The surface this binder covers has two parts: a helical patch of aromatic, aliphatic and proline side chains, and a neighbouring stretch of beta sheet with backbone groups available for hydrogen bonding. It belongs to a NIPSNAP domain-containing protein from Pseudomonadota. All structures and outcomes here were computed, so experiments might tell a different story.

The target sequence: MIIEKRTYTLHPGKTQEFLAIYEAEGLALHTKHLNMLGYFVSDIGPLNQVITMWGYKDMAERDELRAKLYAEPAWIAFGPKTTGYIQKMESMIMKPTSFSPIR

The starting design, an 86-residue minibinder: SSPADRARLDRALRRFLREEKGMSGEEVEAFMREARERARRSLMVRSARDLALRAVAAGDDDEAAEVLVSVVEMARLMSKYGDDFP

Predicted complex (target, then binder):
């Protein structure tokens, strides 16, 4: 398994509005195609962040599943609705250690 | 997609950028180059272009242009490795 961690830094005060539109319009499509391992908001520490984690067998599966997601017209229509909330997006591809509960 | 659909989308994009975004001819051409380059490297932008091509084929030229321009503008916010929607 490989794990993609995505971190979104949102504008101050915009996290709950972002989560609401994501839950209403993006979540079902996202989880239909991708394996969500976790979806978190920062509480203490760096503020205004959404941190999400996604599992794939390998990079080939990631490419395949993302292509299916992006073929959904509703997904393409959803994305631009988020631009008012997001300051920055970061992504990291990670390998679990042998002792990770997620591996 | 057909050459005719690609040409129709190009015309719709150029019209939208000039009329709705107030771009000069030079700014329009720079945007068109950016959109092509991003579509080559970005699944998100390429998928939005493919959707826009289907929309112009259905006669929805203004909607096609608006969606594609919005997705290109969104792609500017993303890091080198994060070209996906949330």
């Amino acid at each position: 398994m490989i794990i993609e961690k995505r971190t979104y830094t949102l504008h101050p005060g915009k996290t709950q509005e972002f989560l609401a539109i994501y839950e209403a319009e993006g979540l079902a499509l996202h989880t239909k195609h991708l394996n969500m391992l976790g979806y978190f908001v920062s509480d203490i520490g760096p503020l205004n962040q959404v941190i999400t984690m996604w599992g794939y067998k390998d990079m080939a599966e990631r490419d395949e599943l993302r292509a299916k997601l992006y073929a959904e017209p509703a997904w393409i229509a959803f994305g631009p609705k988020t631009t008012g909330y997001i300051q920055k997006m970061e992504s990291m591809i990670m390998k679990p250690t042998s002792f990770s509960p997620i591996r | 997609s057909s050459p005719a659909d690609r040409a129709r989308l190009d015309r719709a994009l150029r019209r939208f950028l000039r009329e709705e975004k107030g771009m000069s001819g030079e700014e329009v051409e720079a945007f068109m180059r950016e959109a092509r380059e991003r579509a080559r490297r970005s699944l998100m932008v390429r998928s939005a272009r493919d959707l826009a091509l289907r929309a112009v084929a259905a006669g929805d030229d203004d909607e096609a242009a608006e969606v594609l321009v919005s997705v290109v503008e969104m792609a500017r916010l993303m890091s080198k490795y994060g070209d996906d929607f949330p």

At the start, the binder's third helix laid Leu43, Met44, Ser47 and Leu51 against the target around Tyr70 and Ile76. Its fourth helix set Ser70, Val71 and Met74 around the target's Pro80. The binder ended in a loop, where Met78, Ser79 and Pro86 met the target's strand at Met89, and Phe85 reached the target's Tyr70. A script chose the edits, and each trial applied them to the best binder so far, the incumbent.

The predicted binding call for Ser70Trp, the first trial, was a loss. The small serine on the fourth helix had rested against the target's Pro80, and with tryptophan there the binder could not be placed reliably. The likely reason is that the helices approach too closely to admit an indole ring.

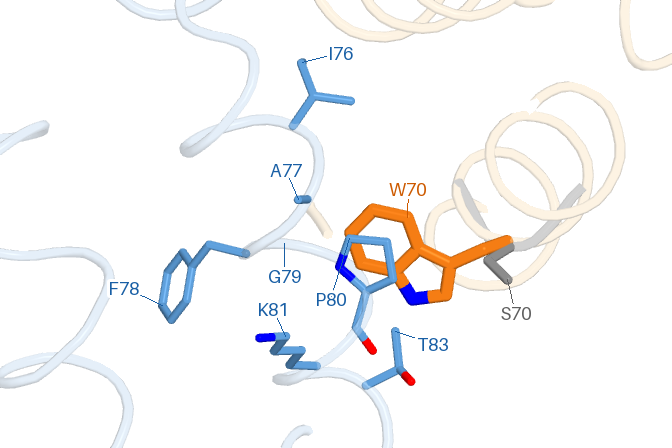
Ser70Trp is laid onto the earlier pose near the target's Gly79, Pro80 and Thr83, with the old side chain gray, the new one orange and target residues blue. Only one of the repeated predictions is pictured each time, with dashes for its possible hydrogen bonds; the description keeps to bonds found in a majority of the models.

The Leu43Glu variant was predicted to bind the target worse. Leucine had nestled against the target's Arg66, Ala67 and Tyr70, while the glutamate variant found no dependable pose. A nearby arginine might seem to invite an acid, but the site apparently valued a nonpolar partner for the tyrosine ring and the arginine's hydrocarbon stem.

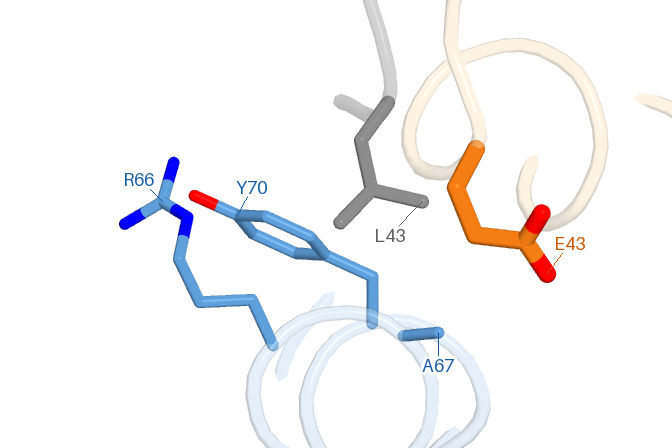
Leu43Glu is shown with the target's Arg66, Ala67 and Tyr70.

The thing to know about Asp84Tyr is that it weakened the modelled interaction. This loop aspartate had no lasting contact with the target, yet replacing it left the binder's placement uncertain. The contacts do not explain the loss.

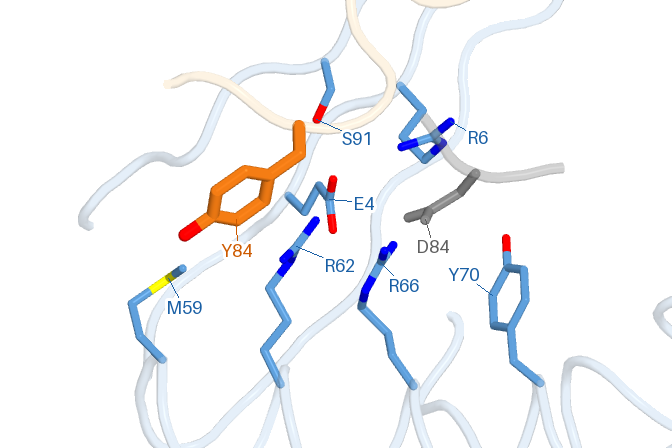
Asp84Tyr is laid onto the earlier pose near the target's Arg6, Arg62 and Arg66.

According to the prediction, Asp84Tyr combined with Pro86Trp bound about as well as the incumbent, which stayed in place. Tyr84 only grazed the target's Arg62. Where proline had touched Met89, tryptophan lay against the target's Arg6, Tyr8 and Met89, with a backbone hydrogen bond to Arg66. The binder's Phe85 also gained a backbone hydrogen bond to the target's Arg6. Since Asp84Tyr alone had lost ground, the tryptophan seems to have made up the difference.

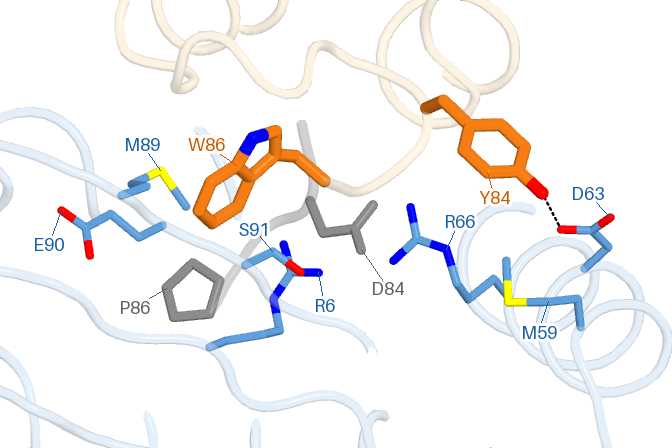
Pro86Trp and Asp84Tyr appear near the target's Arg6, Arg66 and Met89, with the old binder laid onto the new pose.

With Val71Ile and Pro86Ile together, predicted affinity stayed roughly put, and neither edit was kept. On the fourth helix, Ile71 retained valine's contact with the target's Pro80 and extended to Ile76. Ile86 gave up the target's Met89 for glancing contacts with Arg6, Tyr8, His30, Tyr70 and Trp75, while the binder's Asp83 came near the like-charged Glu4 of the target. Gains and costs may have cancelled.

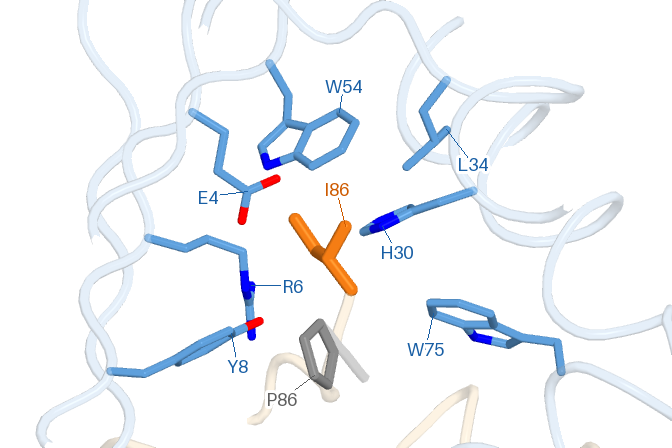
Pro86Ile appears near the target's Arg6, Tyr8, His30 and Trp75, with the old binder laid onto the new pose.

For Ser47Trp, the computed binding call was a loss. This third-helix serine had fitted against the target's Tyr70 and Ile76, and the variant had no convincing pose. Those neighbours would suit an aromatic ring chemically, but there was probably too little room for one.

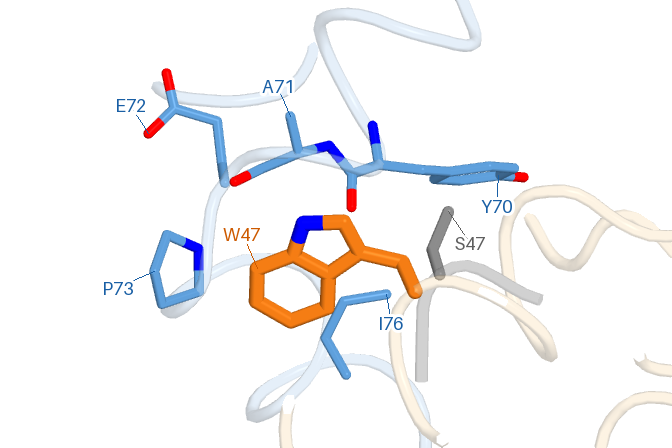
Ser47Trp is shown with the target's Tyr70, Pro73 and Ile76.

The Ser47Tyr variant bound the target worse in the prediction. Serine's fit against the target's Tyr70 and Ile76 again gave way to an uncertain placement. Tyrosine retains a hydroxyl but carries it at the far end of a ring, so both results at this position point toward excess bulk.

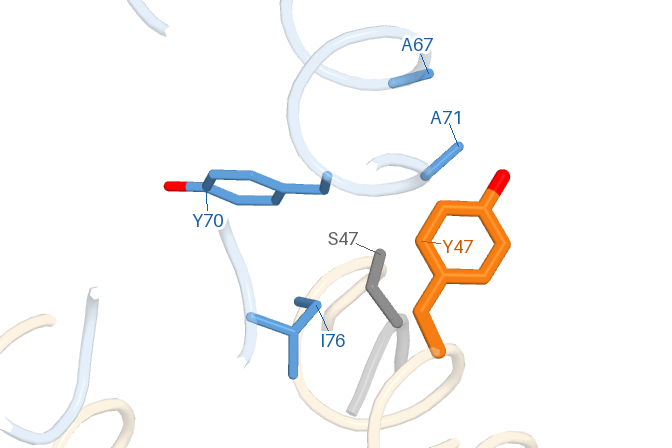
Ser47Tyr is shown with the target's Ala67, Tyr70 and Ile76.

What Met78Arg did was weaken the predicted interaction. The loop methionine had lain against the target's Met89, and with arginine no reliable complex emerged. Two methionines make a pliable, greasy contact, which a strongly hydrated charged group would presumably struggle to reproduce.

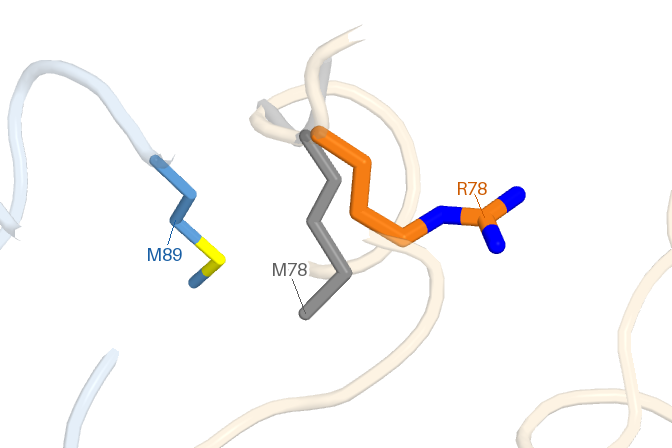
Met78Arg is shown beside the target's Met89.

According to the prediction, the variant carrying Ser47Tyr and Leu51Gly bound far worse than the incumbent. Ser47 had met the target's Tyr70 and Ile76, Leu51 had covered its Pro73 and Ile76, and the new binder could not be positioned with confidence. The drop exceeded that of Ser47Tyr alone, suggesting that glycine added harm by removing a nonpolar side chain, loosening the helix, or both.

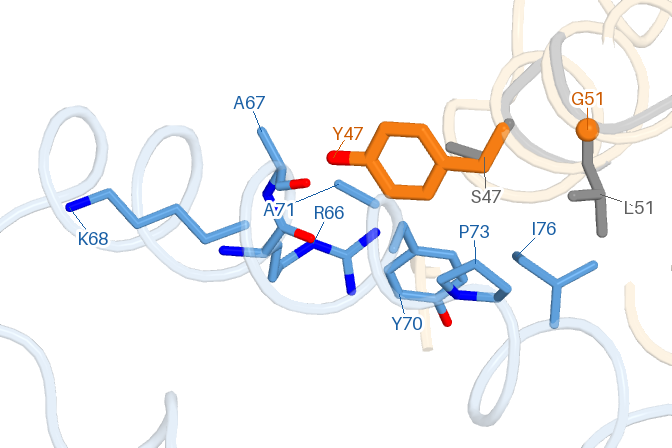
Ser47Tyr and Leu51Gly are laid onto the earlier pose near the target's Tyr70, Pro73 and Ile76.

With Leu43Lys, expected affinity for the target decreased. No clear pose replaced leucine's seat on the target's Arg66, Ala67 and Tyr70. Lysine has a long hydrocarbon stem, but its positive tip may have been unwelcome beside that arginine.

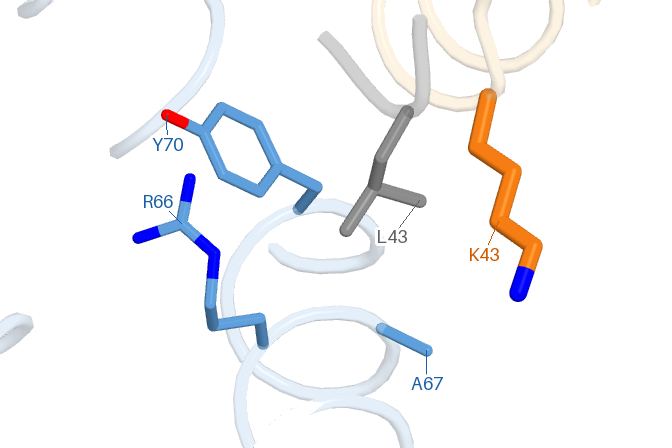
Leu43Lys is shown with the target's Arg66, Ala67 and Tyr70.

The modelled binding call for Leu43Arg was a loss. Arginine can stack on aromatic rings, yet putting it in leucine's place beside the target's Tyr70 left the pose unresolved. Charges of both signs had now fared poorly here, so the simplest reading is that leucine's nonpolar packing was what mattered.

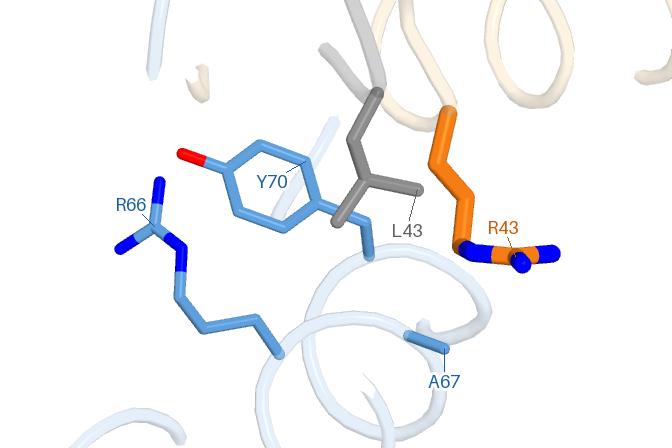
Leu43Arg is shown with the target's Arg66, Ala67 and Tyr70.

The Pro86Ala variant was predicted to bind about equally, and it was not adopted. Alanine lost proline's contact with the target's Met89 and found no regular partner, while the binder's Met74 picked up the target's Pro80. The terminal proline's packing therefore looked dispensable.

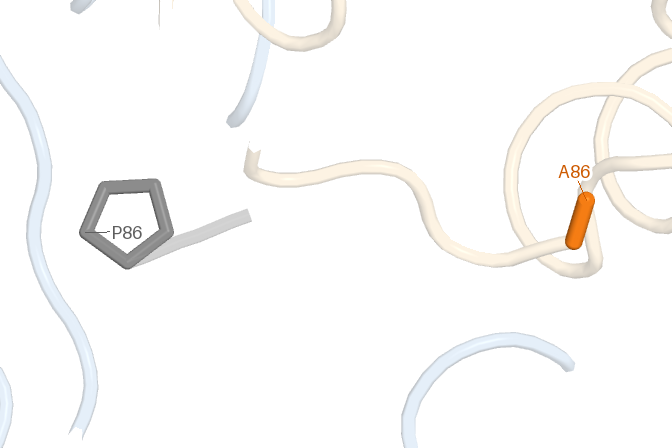
Pro86Ala is shown with the old binder laid onto the new pose and no target residue close enough to draw.

The thing to know about Leu51Tyr paired with Pro86Glu is that it strengthened the predicted interaction, making this variant the incumbent. Tyr51 covered the target's Pro73 and Ile76 as leucine had, Glu86 let go of the target's Met89 without settling elsewhere, and the pose shifted. Aromatic rings often sit well against proline, and glutamate is comfortable in solvent. Either could have helped, but because the edits arrived together, neither can take the credit.

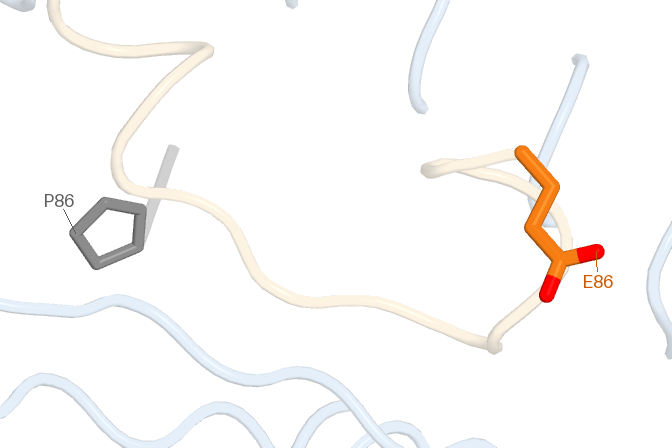
Pro86Glu is shown with the old binder laid onto the new pose and no target residue within drawing range.

According to the prediction, Leu43Glu with Arg54Ala bound far worse than the new incumbent. The pair removed leucine's packing around the target's Tyr70 and arginine's faint touch on the target's Pro73, leaving no trustworthy pose. Leu43Glu had already been harmful alone, but in a different background, so the larger drop cannot be pinned on Arg54Ala.

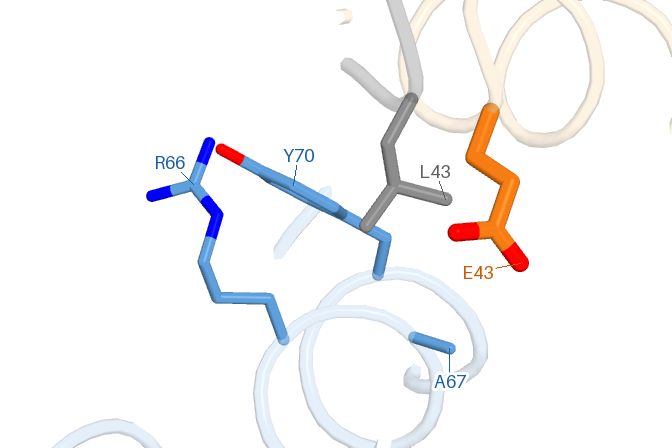
Leu43Glu is shown among the target's Arg66, Ala67 and Tyr70.

With Gly82Ser, predicted affinity increased, and the edit was carried forward. The loop glycine had made no stable contact, whereas serine leaned on the target's Ser91 and hydrogen-bonded to its backbone. The binder's Phe85 also settled against that residue, and Glu86 gained a salt bridge to the target's Arg6. The apparent costs were that Glu86 approached the target's negative Glu4 and Ser47 slipped off the target's Ile76. Replacing a flexible glycine with a hydrogen-bonding side chain plausibly organized the loop along the strand.

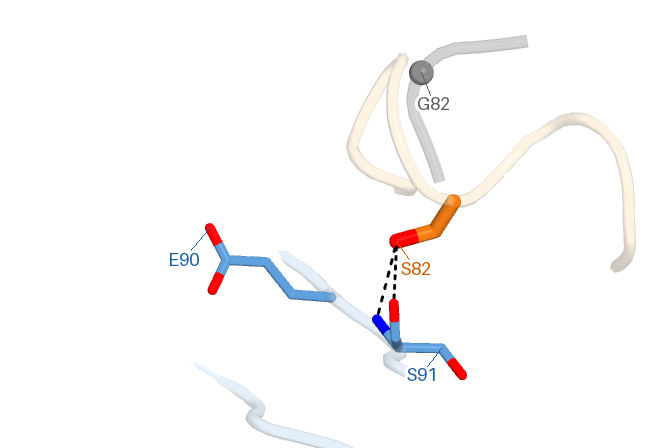
Gly82Ser appears beside the target's Glu90 and Ser91, with the old binder laid onto the new pose.

The predicted binding call for Met78Leu was a loss. Leucine still touched the target's Met89, but farther along the binder's loop, Phe85 left the target's Ser91, and Glu86 moved away from the target's Glu4 and lost its salt bridge to Arg6. Taken with Met78Arg, this suggests that the position benefited from methionine's flexible, unbranched shape as well as its nonpolar character.

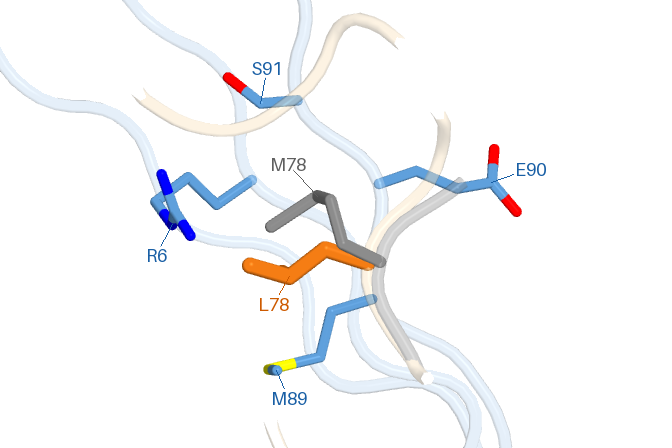
Met78Leu is shown with the target's Arg6, Met89 and Ser91.

The Leu77Val variant was computed to bind far worse. At the end of the fourth helix, leucine had rested on the target's Ile86 and formed a backbone-to-backbone hydrogen bond with its Met89. Valine touched the target's Ile86 and Gln87 but lost that bond. Also gone were Ser82's hydrogen bond to the target's Ser91 and Glu86's salt bridge to the target's Arg6. The shorter, beta-branched side chain may have displaced the backbone just where the loop joins the strand.

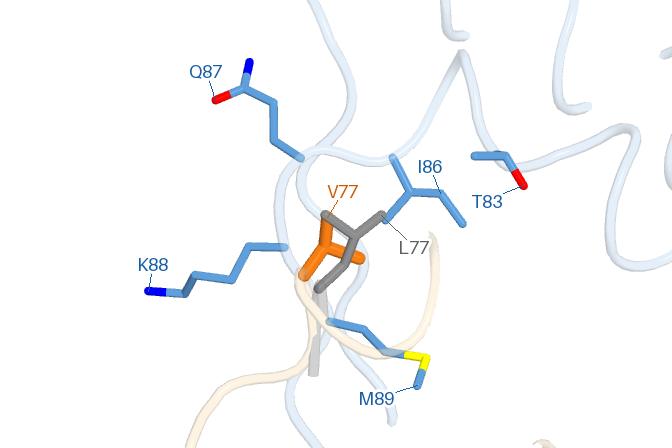
Leu77Val is shown with the target's Ile86, Gln87 and Met89.

The point about Glu86Gln is that it greatly weakened the modelled interaction. In the incumbent, glutamate formed salt bridges with the target's Arg6 and Arg66, plus a backbone hydrogen bond to Arg66. Glutamine managed only a hydrogen bond to that same Arg66, and the binder's Phe85 came off the target's Ser91. The two side chains are nearly the same size, so attraction to the arginines seems to have outweighed any repulsion from the target's nearby Glu4.

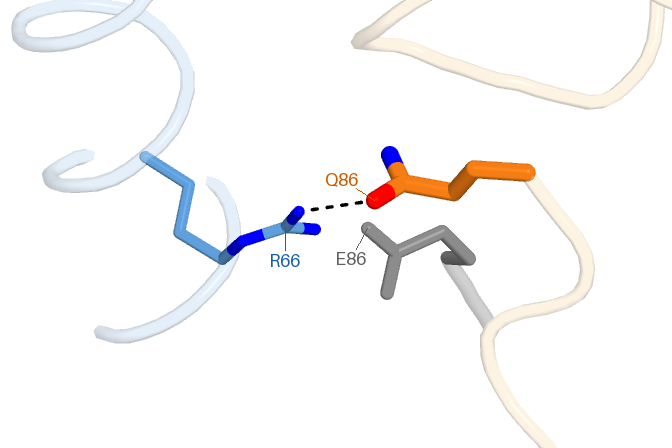
Glu86Gln appears beside the target's Arg66, with the old binder laid onto the new pose.

According to the prediction, the Val71His variant bound better than the incumbent, and it took over. Valine had touched only the target's Pro80, while histidine spanned both Pro80 and Ile76. Isoleucine had made the same contacts without a net gain, though alongside Pro86Ile and in an earlier design. The flat ring may fit this surface better, but the contacts alone do not establish that.

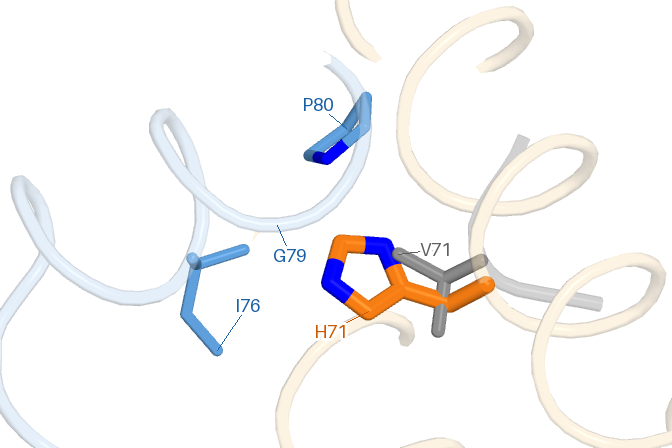
Val71His is shown with the target's Ile76, Gly79 and Pro80.

The best design overall carried Leu51Tyr, Val71His, Gly82Ser and Pro86Glu. It was predicted to bind far better than the starting design, with a confidently modelled interface.

The final sequence: SSPADRARLDRALRRFLREEKGMSGEEVEAFMREARERARRSLMVRSARDYALRAVAAGDDDEAAEVLVSHVEMARLMSKYSDDFE

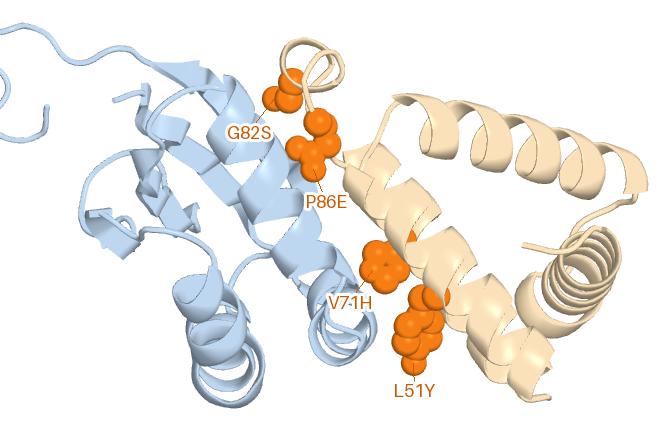
The whole final complex has the target in pale blue and the binder in pale orange, with side chains that differ from the start as orange spheres.

On the target's helical patch, the predictions favor a close, mostly nonpolar fit. The binder's Leu43 and Met44 cover the target's Tyr70, and Met74 covers its Gly79 and Thr83. Small side chains appear to suit binder positions 47 and 70. Rings are accommodated at position 71, where histidine spans the target's Ile76 and Pro80, and at position 51 over the target's Pro73, although tyrosine there was never tested alone.

Along the sheet, the predictions favor a loop held by hydrogen bonds and ending in a negative side chain. The binder's Leu77 and Ser79 pair with the backbone of the target's Met89, while Met78 lies against that residue. Ser82 offers a hydroxyl to the target's Ser91, Phe85 covers the target's Ser91 and Ile93, and Glu86 joins the target's Arg6 and Arg66. In the binder, the predictions argue against charge at 43 or 78, large aromatics at 47 or 70, tyrosine alone at 84 and probably glycine at 51. They also warn against seemingly conservative swaps once the loop is seated, since valine at 77, leucine at 78 and glutamine at 86 each cost contacts beyond the edited residue.